# Designing a nanobody against a putative LexA family transcriptional regulator

Target, from unclassified Caudoviricetes: MQELTQSQQIVLDAIVLLWERQGYPPTQYEIAAETKKSPQATYFTIGILHKKGYIEKHKHKARSIRVMHTNGSENE

Starting nanobody, numbered sequentially along the chain: QVQLQESGGGLVQPGGSLRLSCTASESILRNNIMGWYRQISGKERELVARIGGSEISTDYSDSVKGRFTITRDNTKNTVYLQMNSLKRGDTAVYYCNALGIRRGELERIWGQGTQVTVSS

Co-folded model of the target and the binder:
Amino acid sequence: MQELTQSQQIVLDAIVLLWERQGYPPTQYEIAAETKKSPQATYFTIGILHKKGYIEKHKHKARSIRVMHTNGSENE
Amino acid sequence: QVQLQESGGGLVQPGGSLRLSCTASESILRNNIMGWYRQISGKERELVARIGGSEISTDYSDSVKGRFTITRDNTKNTVYLQMNSLKRGDTAVYYCNALGIRRGELERIWGQGTQVTVSS
């Protein structure tokens, strides 16, 4: 139900690692560079993470990606 | 309620090897970044190695690259640190750490620590 594929987990890992490393949320391009995937593939996967409830984002603002939870449990 | 338990520390000669293990009390950490930190006496706790829930996203401090290897087995809720070519400067208390996000906030869980002493 809220399980992540390997590709999706890799992107979630990258978001958390970059956030902790630099102290603020990464851009989609920083995530793409970290995962060595195209920005387009990265954007698509971020959309899936948002749909599954792992992150929130704001379309027109850089550094607007926020991880809401890392565990794949039910909402709250 | 989730607890991390380290094991595998001990006394070893320079050039030797040790394997540390860290087991989580519950499987809910599989999406978390798991890691090992160490505190050398008189210094602040520092990152040694981290591994993502994918089991392939890894990050190492420069001081341990090529000598230490982090792995994890999500089916056993366990993360490992294989430490090879140990040096006296690796002497420290090693802490397991789980890094996750809950409700948009970073959440860290620490183990109790295991002593590694490299001495002849």

All structures and binding effects described here are computed predictions, not measurements.

## Step 1: N31H

The binder's Asn31, in CDR1, rests against target Thr70 and hydrogen-bonds to its backbone. Is predicted binding enhanced by N31H?

Result: No, essentially unaltered. Histidine hydrogen-bonds to target Gln9 and touches Leu4, Tyr54 and Thr70, apparently an even trade. The parent sequence stays.

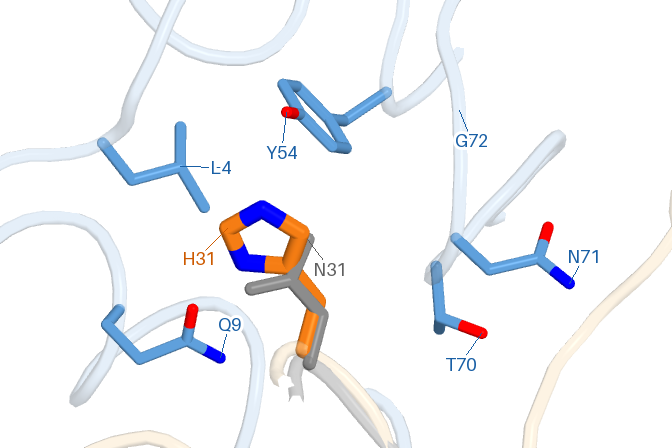
N31H near target Leu4, Gln9, Tyr54 and Thr70, with the old side chain gray, the new one orange and target residues blue. Each close-up shows one of several predicted models, with close polar atoms joined by dashes; a bond that most other predictions lack is treated as absent in the text.

## Step 2: G100R

The binder's Gly100, in CDR3, grazes target Thr70. Keep or toss G100R, going by predicted binding?

Result: Either; binding is unaffected, so the parent stays. Arginine forms a salt bridge with target Glu76, but a probably mobile chain end may offer little grip.

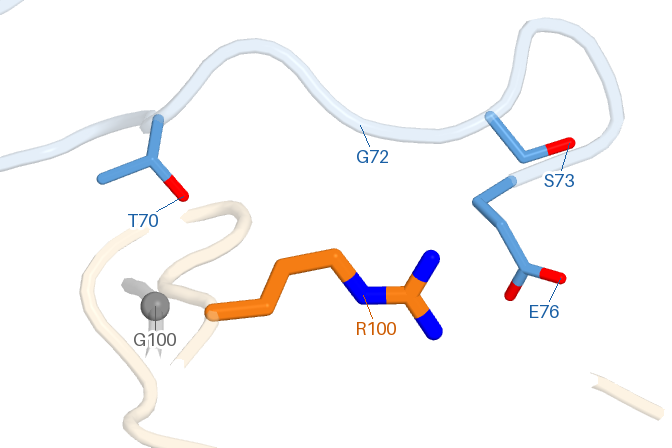
G100R near target Thr70 and Glu76.

## Step 3: N31W and S54K

Binder Asn31 contacts target Thr70. Binder Ser54, in CDR2, hydrogen-bonds to target Gln6 and Asp13 and lies against Gln9 and Ile10. Is this pair predicted to compromise binding?

Result: Yes, and it is dropped. The variant has no reliable modelled position on the target. Either larger side chain might crowd the interface, but neither can be singled out.

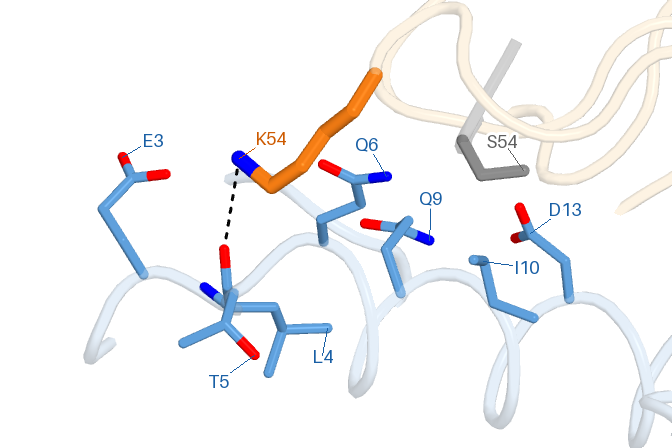
S54K near target Gln6, Gln9, Ile10 and Asp13.

## Step 4: S57T and E107R

Binder Ser57, in CDR2, hydrogen-bonds to target Asp13, while Glu107 in CDR3 has no lasting contact. What do these changes do to predicted affinity?

Result: They raise it, and both enter the parent sequence. Threonine keeps the hydrogen bond, and Arg107 makes no stable contact. Binder Leu106 gains target Glu20, and Ile56 moves from target Ile10 to Gln6. Better packing or a more positive charge facing this acidic site could explain the gain.

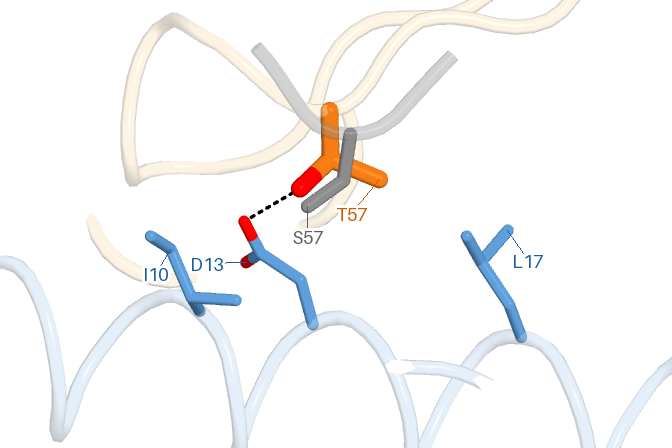
S57T near target Ile10, Asp13 and Leu17.

## Step 5: I56V and G104A

Binder Ile56, in CDR2, leans on target Gln6, and Gly104 in CDR3 brushes target Trp19. Is this variant predicted to be the better binder?

Result: No, comparable, so the parent stays. Valine meets target Ile10 instead, and alanine touches target Met68 with a backbone-to-backbone hydrogen bond. These contacts bring no evident net gain.

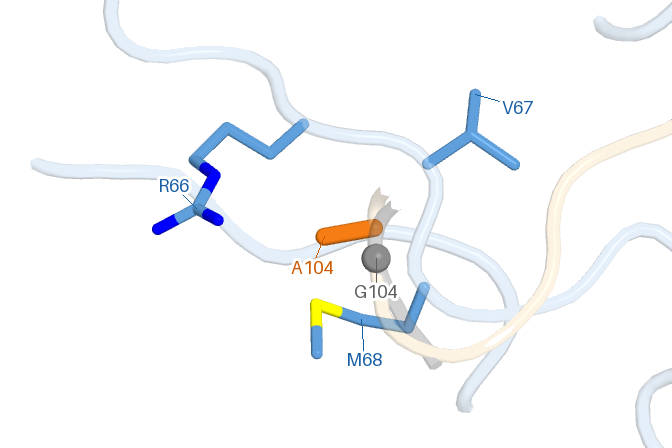
G104A near target Arg66, Val67 and Met68, with the old binder laid onto the new pose.

## Step 6: L29V

Binder Leu29, in CDR1, makes no consistent target contact. Relative to the parent sequence, is L29V a tighter or a looser binder in the model?

Result: Tighter, and it is carried forward. Valine also stays off the target, but binder Asn31 gains a hydrogen bond to target Gln9, while Ile56 loses its packing with target Gln6. The effect may be indirect, through the shape of CDR1.

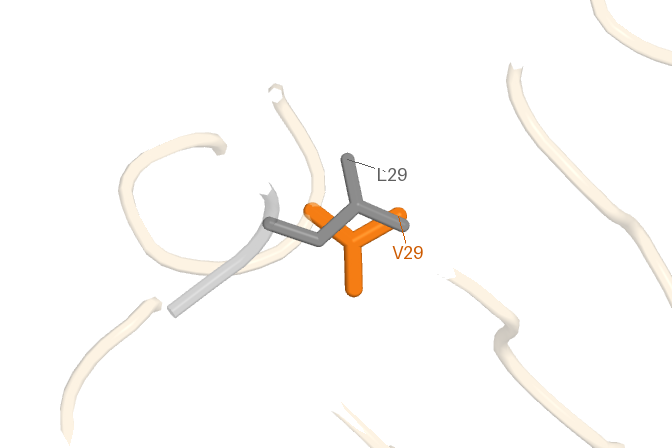
L29V, with no target residue close enough to draw.

## Step 7: G52D and T57S

In CDR2, binder Gly52 skims target Asp13 and Thr57 hydrogen-bonds to it. Is predicted binding enhanced by this pair?

Result: No, diminished, and the pair is dropped. Asp52 presses a negative charge against target Asp13, and Ser57 holds no steady contact. Repulsion is a plausible cause, though the serine may contribute.

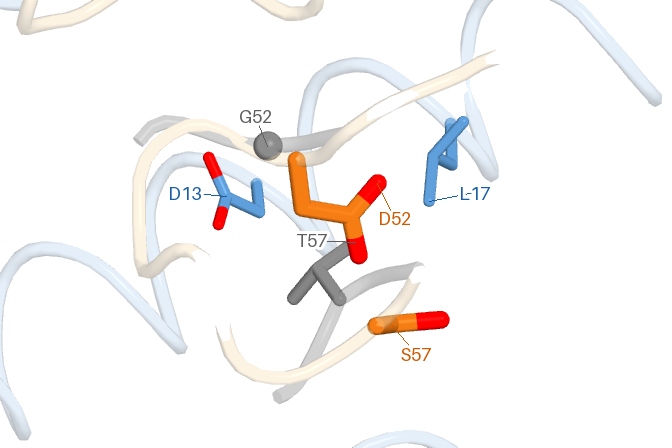
G52D and T57S near target Asp13 and Leu17.

## Step 8: S54Y and I101L

Binder Ser54 touches target Gln9 and Ile10, with a backbone hydrogen bond to Asp13. Binder Ile101, in CDR3, sits against target Val16 and Trp19. Keep or toss, on predicted binding?

Result: Toss; binding worsens sharply. The binder shifts on the target. Leucine retains both hydrophobic partners, but the new tyrosine touches target Gln6 and Gln9 without the Asp13 bond. Its bulk is a likely cause, although the changes are not separated.

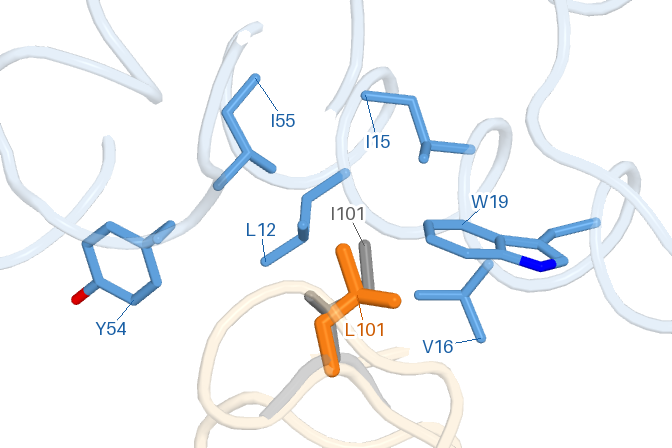
I101L near target Leu12, Ile15, Val16 and Trp19.

## Step 9: N31H and S54T

Binder Asn31 now hydrogen-bonds to target Gln9 and touches target Tyr54, while binder Ser54 contacts target Gln9, Ile10 and Asp13. Are these changes predicted to compromise binding?

Result: Yes, so the parent stays. Histidine hydrogen-bonds to target Tyr54 instead, and threonine retains only the Gln9 contact. N31H alone was neutral in an earlier parent, which tentatively implicates threonine's extra methyl group.

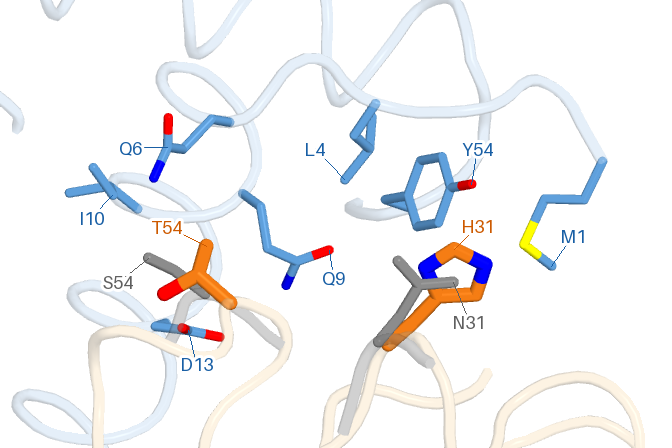
N31H and S54T near target Gln9, Ile10, Asp13 and Tyr54.

## Step 10: T57K and R103N

Binder Thr57 hydrogen-bonds to target Asp13, and Arg103 in CDR3 only grazes target Glu56. What does this pair do to predicted affinity?

Result: Nothing meaningful, and the parent stays. Lysine trades Asp13 for a salt bridge with target Glu34, which may compensate. Asparagine remains as peripheral as arginine was.

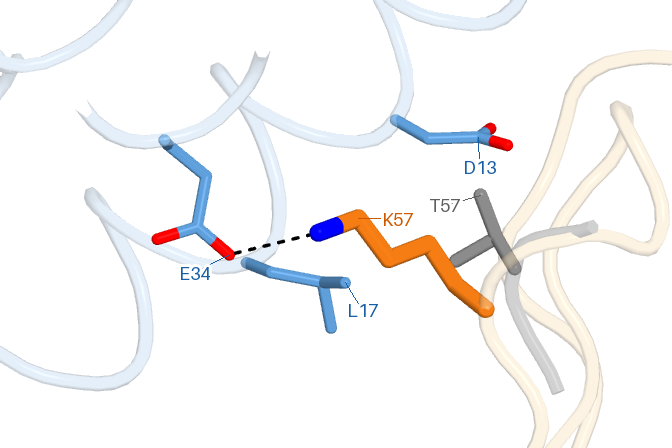
T57K near target Asp13, Leu17 and Glu34.

## Step 11: L99A

Binder Leu99, in CDR3, nestles against Val16 and Glu20 on a target helix. Is L99A predicted to be the better binder?

Result: No, far worse, and it is dropped. Alanine scarcely reaches either residue, probably leaving a gap in the hydrophobic contact. A new salt bridge from binder Arg30 to target Glu3 does not make up the loss.

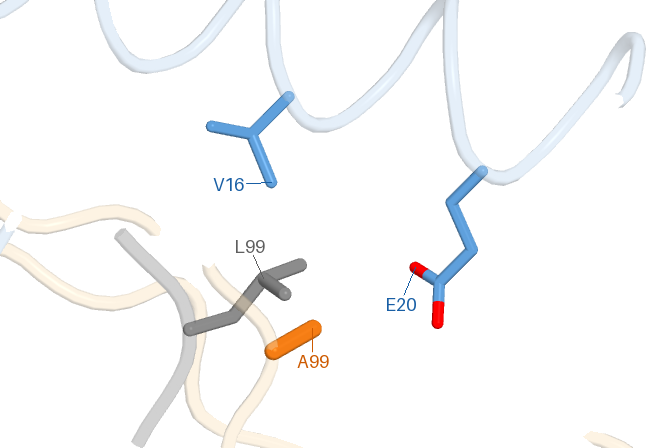
L99A near target Val16 and Glu20.

## Step 12: G52D

Binder Gly52 lies in light contact with target Asp13. Is G52D alone expected to bind more tightly or more loosely than the parent sequence?

Result: Much more loosely, so glycine stays. Aspartate again meets target Asp13, and the binder shifts, with Asn31 and Asn32 reaching target Thr70. This change is harmful by itself, most likely because it forces two carboxylates together.

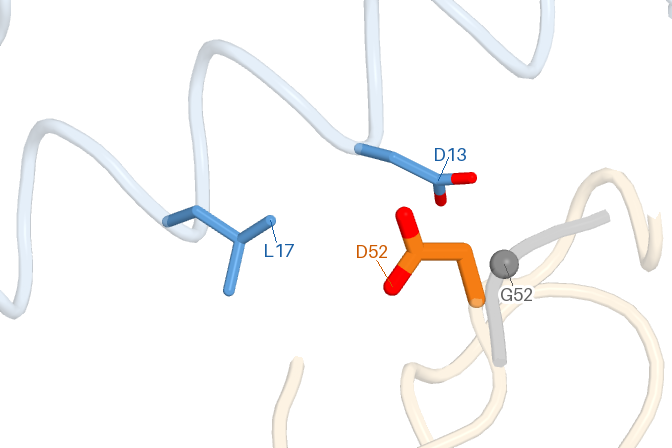
G52D near target Asp13 and Leu17.

## Step 13: N32W and I33V

In CDR1, binder Asn32 has no persistent contact, while Ile33 touches target Asp13, Val16 and Leu17. Is predicted binding enhanced by this pair?

Result: Yes, enhanced, and both join the parent sequence. Tryptophan makes no stable contact, and valine keeps Val16 and Leu17 while withdrawing from Asp13. Less crowding of that charged residue or a steadier loop might help, but the contacts do not settle which change matters.

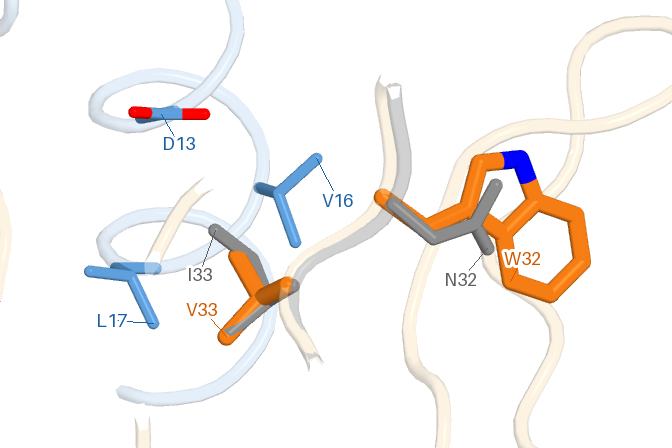
N32W and I33V near target Asp13, Val16 and Leu17.

## Step 14: V29I and T57I

Binder Val29 stays clear of the target, and Thr57 hydrogen-bonds to target Asp13. Keep or toss these changes, judging by predicted binding?

Result: Either; binding is unaffected, and the parent stays. Ile29 remains off the target, while Ile57 touches Asp13 without a hydrogen bond. As in step 10, that bond appears dispensable.

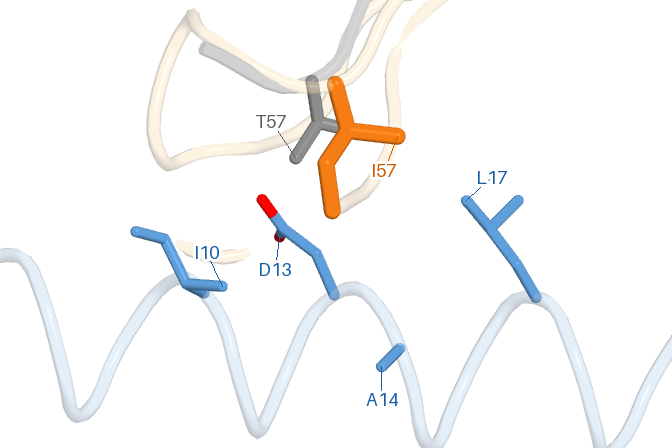
T57I near target Ile10, Asp13, Ala14 and Leu17.

## Step 15: G53A and R102L

Binder Gly53, in CDR2, hydrogen-bonds through its backbone to target Asp13, and Arg102 in CDR3 has no regular partner. Is the pair predicted to compromise binding?

Result: No, binding is intact but no better, so the parent stays. Alanine keeps the bond and adds contact with target Gln9, perhaps offset by binder Thr57 losing Asp13. Leu102 finds no partner either.

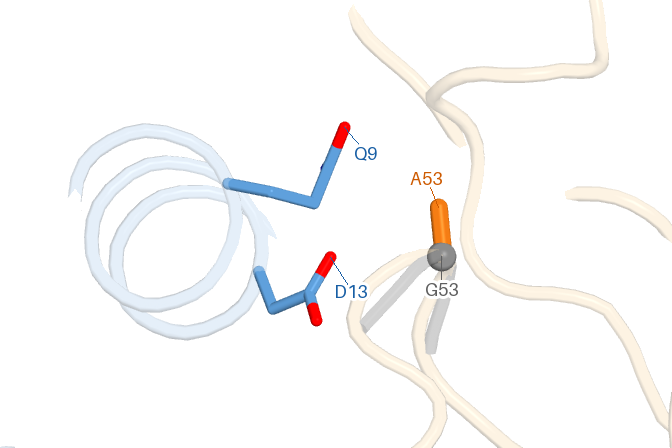
G53A near target Gln9 and Asp13.

## Step 16: N31L and I56P

Binder Asn31 hydrogen-bonds to target Gln9 through both backbone and side chain and touches target Tyr54. Binder Ile56 brushes target Gln6 and Ile10. What do these changes do to predicted affinity?

Result: They lower it greatly and are dropped. Leucine keeps only the Tyr54 contact. Proline meets target Ile10, and binder Ser54 loses its backbone bond to target Gln6. Lost polar contacts, a CDR2 distorted by proline, or both could be responsible.

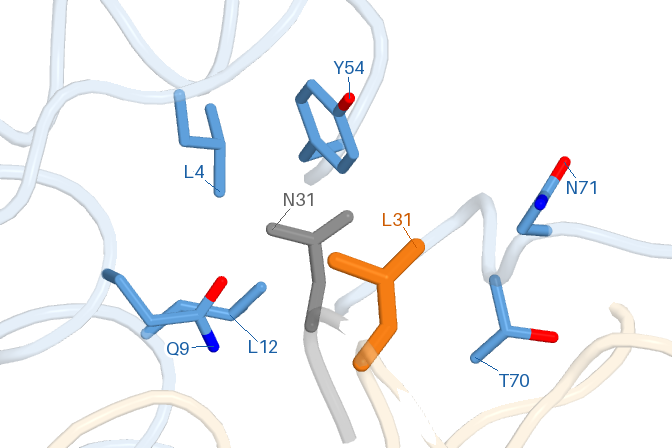
N31L near target Leu4, Gln9, Leu12 and Tyr54.

## Step 17: R103G

Binder Arg103 makes only glancing contact with target Glu56. Is R103G predicted to be the better binder?

Result: No, comparable, and the parent stays. Glycine just brushes target Met68. Together with step 10, this suggests the side chain contributes little.

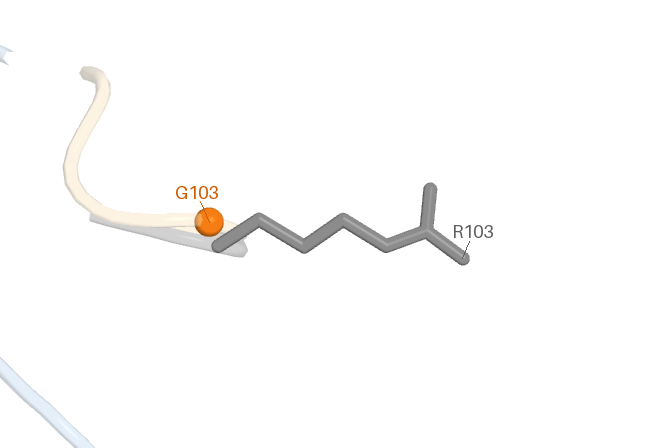
R103G, with the old binder laid onto the new pose and no target residue close enough to draw.

## The final design and what the target favors

The best design carries L29V, N32W, I33V, S57T and E107R. It is predicted to bind far better than the start, with a confidently modelled interface.

Final sequence: QVQLQESGGGLVQPGGSLRLSCTASESIVRNWVMGWYRQISGKERELVARIGGSEITTDYSDSVKGRFTITRDNTKNTVYLQMNSLKRGDTAVYYCNALGIRRGELRRIWGQGTQVTVSS

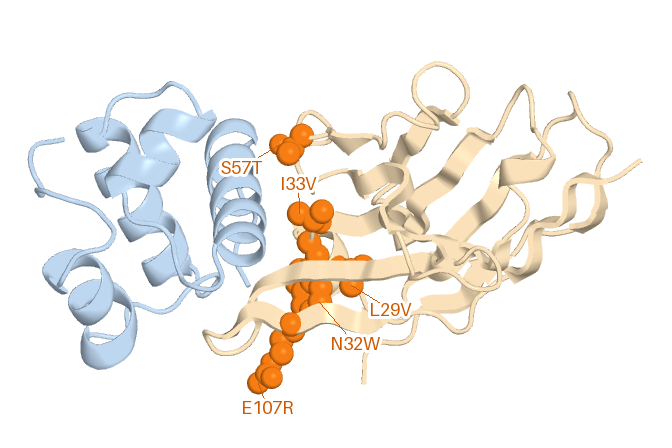
The final complex, with the target pale blue, the binder pale orange and side chains that differ from the start as orange spheres.

The predictions favor a binder that covers the target's helical face from Gln6 to Glu20. Aliphatic side chains at binder positions 33, 99, 101 and 106 cover target Val16, Leu17 and Trp19, with leucine far preferred to alanine at 99. Binder Arg50 and Arg108 form salt bridges with target Glu20, though neither was varied.

Around target Asp13, the predictions favor small, uncharged residues: glycine at binder position 52, glycine or alanine at 53, and serine at 54. A polar side chain at binder position 31, such as asparagine, suits target Gln9. Positions 57 and 103 are more tolerant, and changes outside the direct contacts, as at 29, can help.

The predictions argue against an acidic residue at 52 and against shrinking Leu99. Larger residues at 54, leucine or tryptophan at 31, and proline at 56 also warrant caution, although each fared poorly only alongside another change.